Side-chain substitutions in a nanobody against a bacterial MbtH family protein

Target, an MbtH family protein: MTLKGTQYKVVINHEEQYSIIPVDGRITLGWREVGKVGTQADCLKYIEEVWTDMKPSDRDRILLSIRGK

Starting binder, a nanobody: QVQLVETGGGLVQAGGSLRLSCAASGRTTGLNAMAWFRQAPGTEREFVALIYRGGSINYADSVKGRFVISRDNDKNMAYLQMNSLKSEDTAIYYCGAAPPGLVLLPGYLDIGLYWGQGTQVTVSS

A model of the two together, with the target as the first chain:
Amino acid sequence: MTLKGTQYKVVINHEEQYSIIPVDGRITLGWREVGKVGTQADCLKYIEEVWTDMKPSDRDRILLSIRGK
Amino acid sequence: QVQLVETGGGLVQAGGSLRLSCAASGRTTGLNAMAWFRQAPGTEREFVALIYRGGSINYADSVKGRFVISRDNDKNMAYLQMNSLKSEDTAIYYCGAAPPGLVLLPGYLDIGLYWGQGTQVTVSS
Repeated sequence: MTLKGTQYKVVINHEEQYSIIPVDGRITLGWREVGKVGTQADCLKYIEEVWTDMKPSDRDRILLSIRGK
Repeated sequence: QVQLVETGGGLVQAGGSLRLSCAASGRTTGLNAMAWFRQAPGTEREFVALIYRGGSINYADSVKGRFVISRDNDKNMAYLQMNSLKSEDTAIYYCGAAPPGLVLLPGYLDIGLYWGQGTQVTVSS
């Protein structure tokens, strides 16, 4: 018997935080798909590869500091 | 990979207390959340409590006011203090951990977690 793994998708919000939901799951307000679909392990590996600890607001603050010189 | 080991389970009388511990080992840098779930025989695993690295906490309604979750980020430990125990709290308790970057959404709190093997809690009347 061949079993298909349940399929999940990666979603992201505007603070660049990630989550994983079932592929047919309802997307919470403020989140959007990134286009990654797969098993939970596939989605976790994707997040591990793309995750950064630097928030957009930190990037903007650094840019403003440079400009103020 | 992250390995999780739960300890502190056992037999306790109704109205009593237990403290569960969860030790994370392996690639534990920056675990974004640690959580407790439980599963009674014949039921699906249910959410109990969640604590993020930054200290934000969520509880299931059934345990609010009775259970307290905490964590020690330096030791990669999570704890569940269970007070005023009831027979309905009897279950296998599982520790879960979210990797860096993963936020758990309502309705999907159990997706994307690393899991422990569980520890039995039995509350007798």

Residues are numbered sequentially along each chain, not by an antibody scheme. All structures and binding outcomes here were computed, not measured.

The starting binder used mainly CDR3, which hydrogen-bonded to the target's Y18 backbone and covered strand residues Q17 to P22, nearby W31, and helical Q40, L44 and W51. Each step substituted binder residues in the running best, initially this design.

Step 1 made R27→N in CDR1, where arginine formed a salt bridge with target E48. With it in place, the target was predicted to be engaged about as well as before, and the arginine stayed. Asparagine only grazed E48, suggesting that the bridge contributed little.

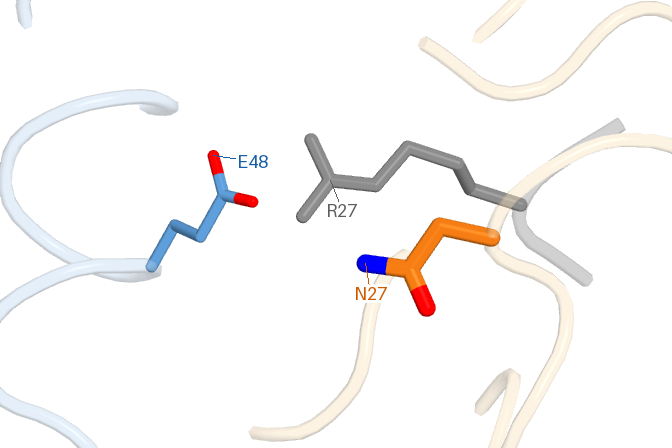
R27→N beside target E48, with the old side chain gray, the new one orange and target residues blue. In every panel, a dashed line is a polar contact in that particular model; the description keeps to bonds found in a majority of the models.

Step 2 paired G101→S and G112→K in CDR3, whose backbones bonded to target Y18 and Q40, respectively. Once they were introduced, the modelled interaction weakened sharply, and both were dropped. No reliable pose emerged, so neither could be singled out.

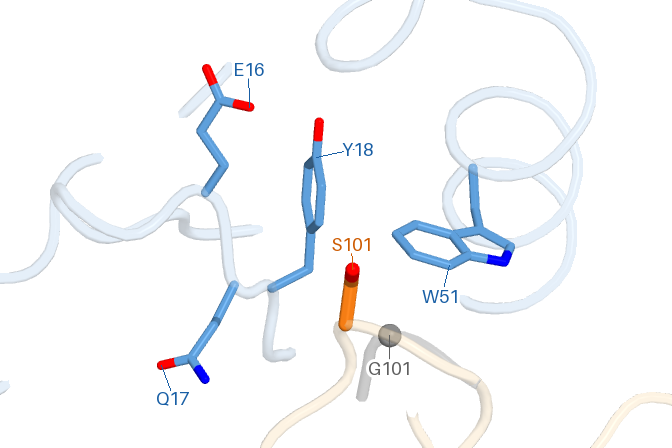
G101→S near target Q17, Y18 and W51.

Step 3 tried Y108→N in CDR3. The tyrosine rested on target I21 and P22 and bonded to the R26 backbone. Our model estimated that the substitution diminished binding, so tyrosine remained. Asparagine hardly reached I21 and P22, a nonpolar patch that probably suited a broad ring better.

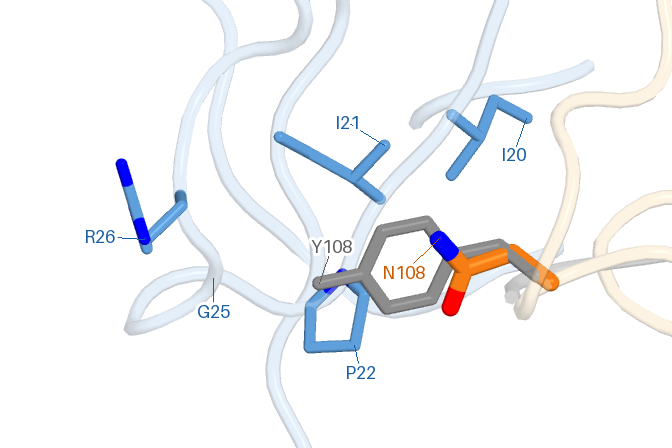
Y108→N near target I21, P22 and R26.

Step 4 combined R53→N, at a CDR2 position without steady contact, and G101→Q, at the backbone link to target Y18. The pair was predicted to benefit binding and became the running best. Q101 kept that link, lay against target Y18, I47 and W51, and bonded to the I47 backbone, apparently using both its length and its polar tip. N53 met target I66 and R67, while binder N32, Y52 and G54 also gained contacts at I66 or K69. Either substitution could have driven the gain.

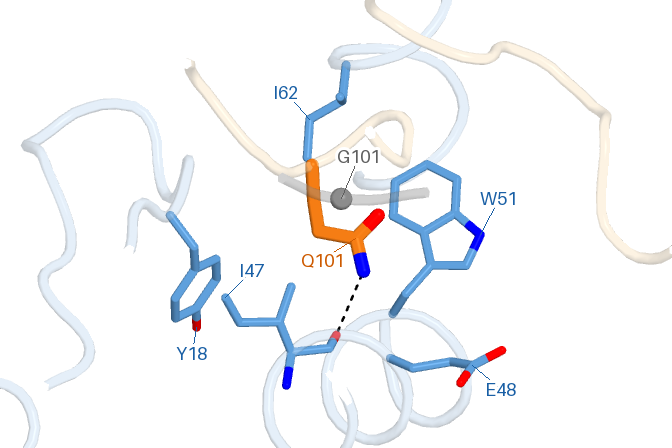
G101→Q among target Y18, I47 and W51.

Step 5 made N32→D, against target I66, and S56→T, which hydrogen-bonded to the target's K69 backbone. Bearing these, the binder was predicted to bind far less strongly, and neither was kept. Its pose was uncertain, though a charge beside isoleucine or a branch beside backbone bonds could have been costly.

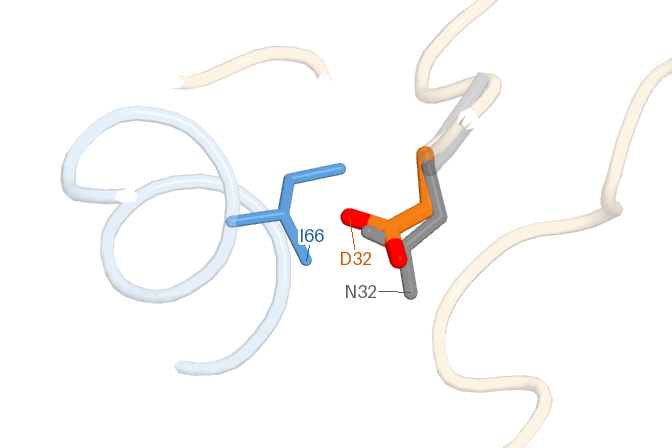
N32→D near target I66, with the variant laid onto the earlier pose.

Step 6 joined T29→P, which grazed target L63, to Q101→G, which contacted target Y18, I47 and W51. This yielded a binder expected to grip less firmly than the running best, which stood. P29 made no steady contact, G101 kept only its backbone bond, and binder N32, Y52 and N53 lost contacts with target I66 or K69. This hinted that glutamine mattered, although proline may have contributed.

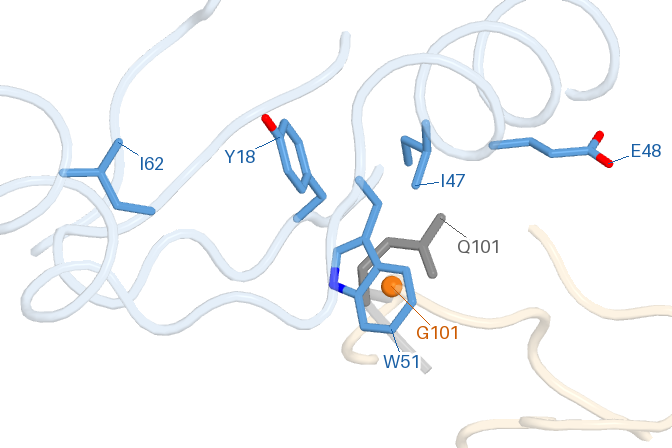
Q101→G among target Y18, I47 and W51.

Step 7 tried Q101→W, beside target Y18, I47 and W51, with Y108→M, on target I21 and P22. With both in place, predicted engagement was far worse, and they were discarded. No dependable pose was found; tryptophan may have crowded the site, or methionine replaced the ring poorly.

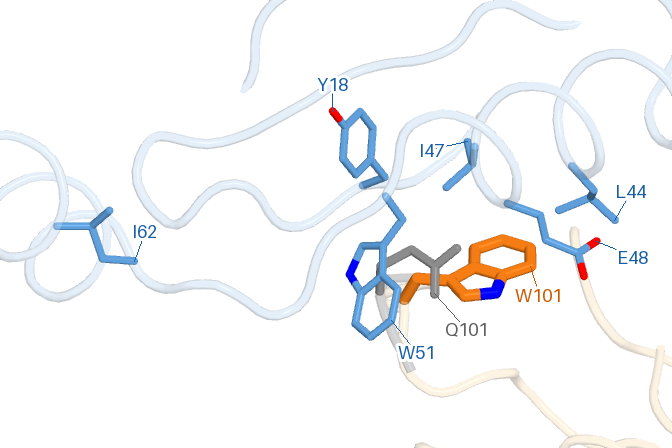
Q101→W among target Y18, I47 and W51.

Step 8 made Y52→W and Y108→W, whose tyrosines touched target K69 and the I21 and P22 patch, respectively. Once they were introduced, the computed interaction weakened greatly, so both tyrosines stayed. The pose was unreliable, leaving excess bulk only a guess.

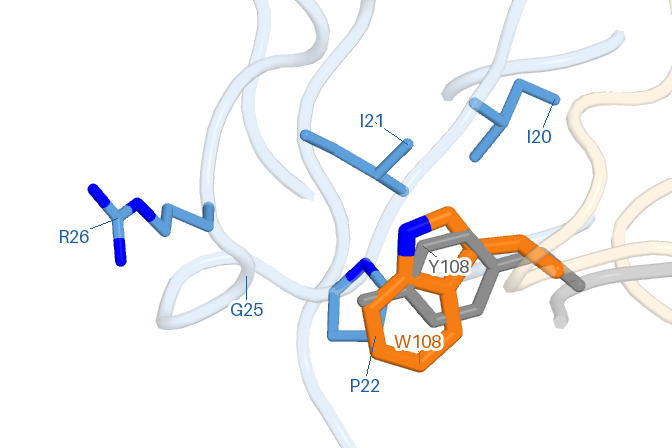
Y108→W near target I21, P22 and R26.

Step 9 paired R27→P, which bonded to target E48 and T52, with G54→K, whose backbone bonded to target I66. Our model estimated that they diminished binding, and neither was retained. P27 lost steady contact, K54 leaned on target R67 instead, and binder Y52 and S56 released target K69. Since step 1 tolerated losing the salt bridge, disturbance of CDR2 or proline's rigidity seemed likelier causes.

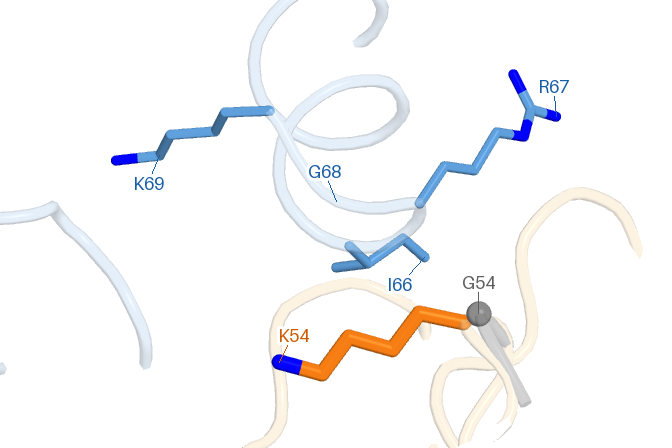
G54→K near target I66, R67 and K69.

Step 10 combined L105→P, against target S19 and W31, with Y108→E, against target I21 and P22. They were predicted to be highly detrimental and were dropped. No trustworthy pose remained, plausibly because proline constrained the loop or glutamate brought charge to a nonpolar surface.

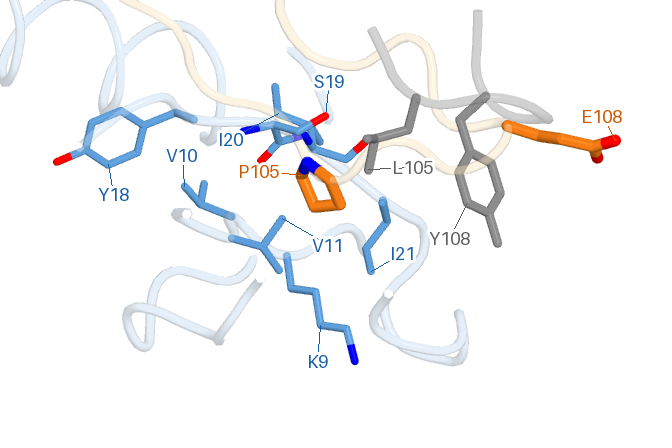
L105→P and Y108→E near target S19, I20 and I21, with the variant laid onto the earlier pose.

Step 11 made V103→I and Y114→W. The valine touched target Q17 and W31 and bonded through its backbone to Y18 and S19; the tyrosine touched target L44 and bonded to E48. Bearing these, the binder was predicted to bind less strongly and was set aside. I103 preserved valine's contacts, but W114 lost the E48 bond, and binder G54 lost its bond to target I66. The missing tyrosine hydroxyl was one possible cause.

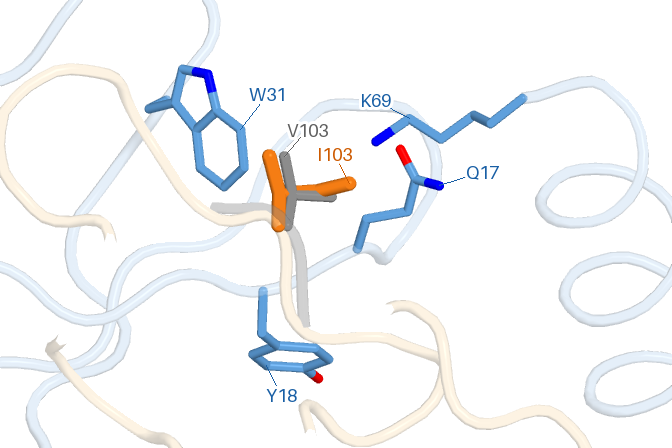
V103→I near target Q17, Y18 and W31.

Step 12 introduced I57→T in CDR2 and A98→S in CDR3, neither in steady contact with the target. This yielded a binder expected to grip more firmly, the new running best. The new residues made no steady contact either, so contacts did not explain the gain.

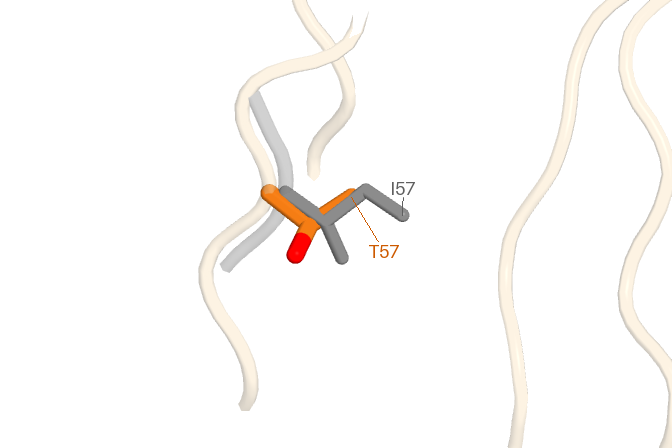
I57→T, with no target residue close enough to draw.

Step 13 tried V103→G alone, removing the side chain against target Q17 and W31. With it in place, predicted engagement was far worse, and valine stayed. Glycine kept the backbone bonds but lost both side-chain contacts, and CDR2 lost bonds to target I66 and K69. Valine probably both filled space and steadied the loop.

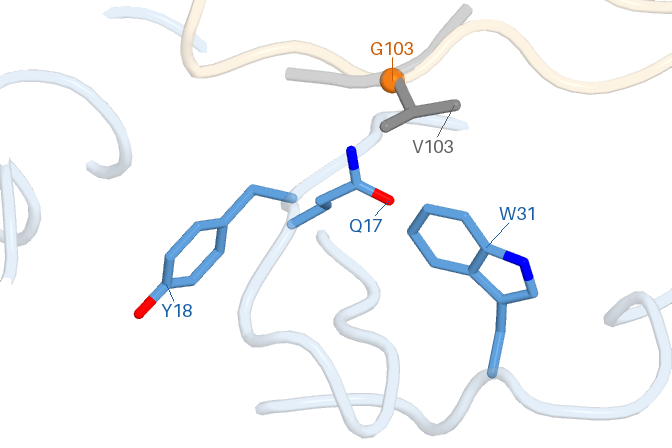
V103→G near target Q17, Y18 and W31.

Step 14 made Y52→R, where the ring lay against target K69. Once it was introduced, the modelled interaction strengthened, and this became the running best. Arginine also lay against K69, so the contacts offered no clear reason, and two positive residues would not attract by charge.

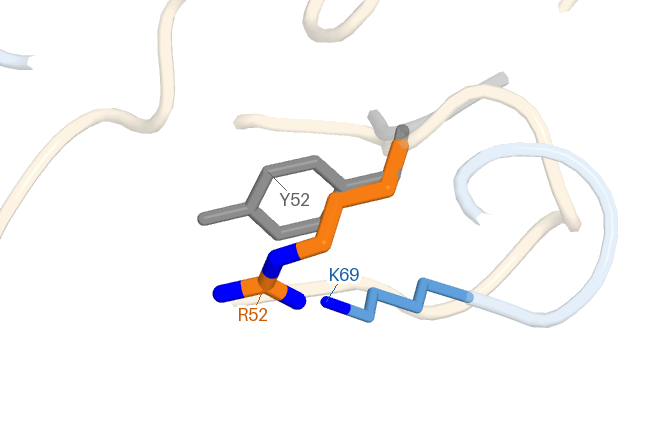
Y52→R beside target K69.

Step 15 paired G30→Y, which grazed target L63 and I66, with V103→Y, against target Q17 and W31. Our model estimated that they greatly diminished binding, so both were dropped. Y30 gained a firmer contact with L63, while Y103 kept its backbone bonds and W31 but lost Q17, perhaps fitting valine's space poorly.

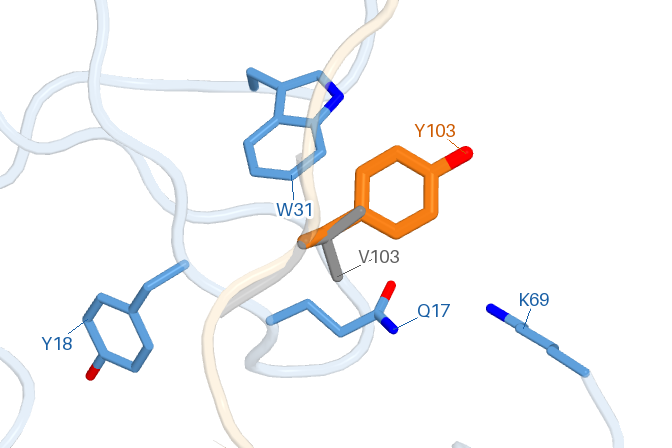
V103→Y near target Q17, Y18 and W31.

Step 16 combined V103→T, at target Q17 and W31, with I111→V, against target Y8, I20, P22 and Q40. The pair was predicted to be highly detrimental and was discarded. T103 lost Q17, V111 lost P22 and Q40, and binder Q101 lost its bonds to target Y18 and I47. Added polarity at 103 or reduced reach at 111 may have loosened CDR3.

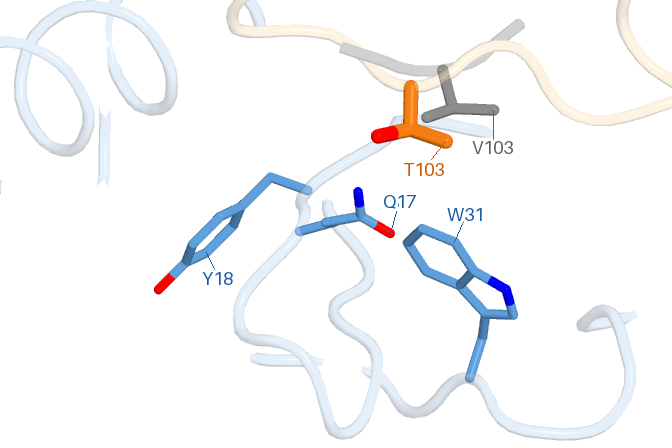
V103→T near target Q17, Y18 and W31.

Step 17 made R27→F and R52→E, replacing the partners of target E48 and K69, respectively. Bearing these, the binder was predicted to bind far less strongly, and both arginines stayed. The pose shifted, F27 made no steady contact, and E52 merely brushed target I62 instead of pairing with K69. Opposite charge apparently did not secure that contact.

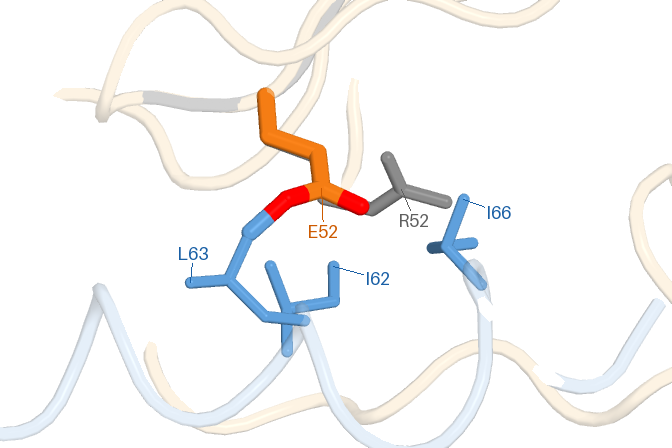
R52→E near target I62, L63 and I66, with the old binder laid onto the new pose.

Step 18 tried V103→L, at target Q17 and W31, with D110→P, which grazed target Q40. This yielded a binder expected to grip far less firmly, and it was not kept. With no reliable pose, leucine's shape and proline's stiffness both remained suspects.

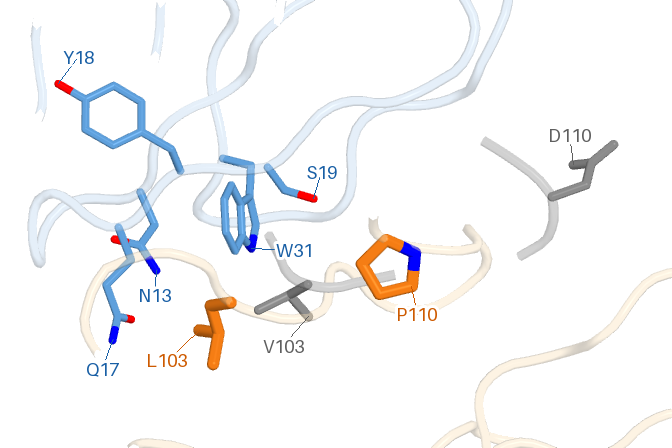
V103→L and D110→P, with target Q17, Y18 and W31 drawn.

Step 19 paired Y108→D, on target I21 and P22, with G112→Y, whose backbone bonded to target Q40. With both in place, predicted engagement was far worse, and the running best stood. The pose was uncertain; charge on the nonpolar patch or bulk at 112 could have been responsible.

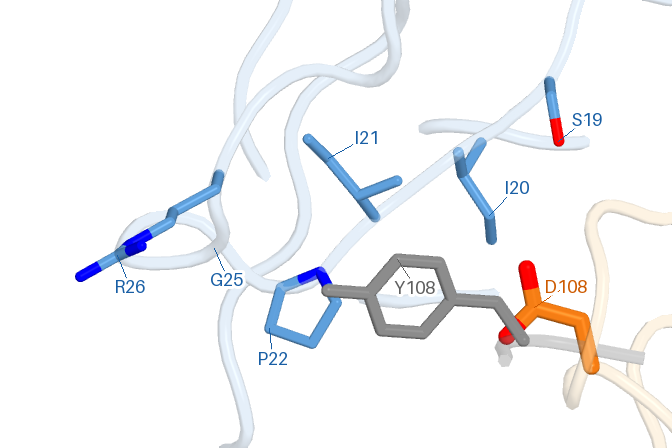
Y108→D near target I21, P22 and R26.

The best design came from step 14 and carried Y52→R, R53→N, I57→T, A98→S and G101→Q. It had a confidently modelled interface and was predicted to bind far better than the start.

Final binder: QVQLVETGGGLVQAGGSLRLSCAASGRTTGLNAMAWFRQAPGTEREFVALIRNGGSTNYADSVKGRFVISRDNDKNMAYLQMNSLKSEDTAIYYCGASPPQLVLLPGYLDIGLYWGQGTQVTVSS

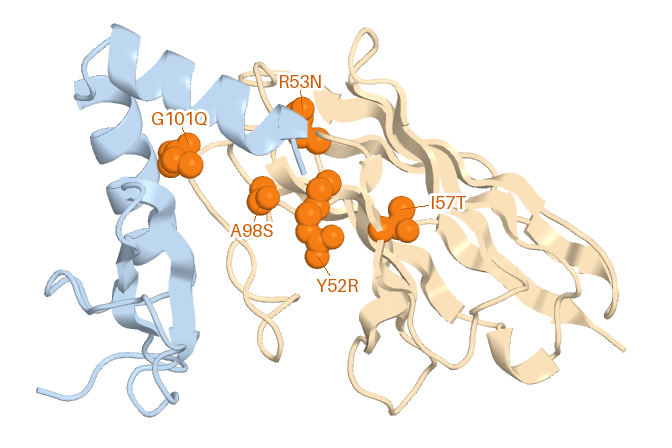
The final complex, with the target pale blue, the binder pale orange and side chains that differ from the start as orange spheres.

For this target, the predictions favor a CDR3 that bonds through its backbone to target Y18 and covers the surrounding nonpolar surface. The clearest preferences were binder V103, compact and branched against target Q17 and W31, and binder Y108, a ring over target I21 and P22. Every variant replacing either fared worse, though only V103→G and Y108→N were tested alone. Paired substitutions more tentatively supported glutamine at 101, reaching target I47 and W51, along with the binder's hydrophobic L105 and I111, small G112 and hydroxyl-bearing Y114.

The predictions also favor CDR2 lying along target I66 to K69, with arginine at 52, asparagine at 53 and backbone bonds from binder G54 and S56. The salt bridge from binder R27 appeared dispensable. Shrinking 103 or 108 is best avoided, as, less certainly, are acidic residues at 32, 52 or 108, added bulk at 103 or 112, and new prolines in the binding loops.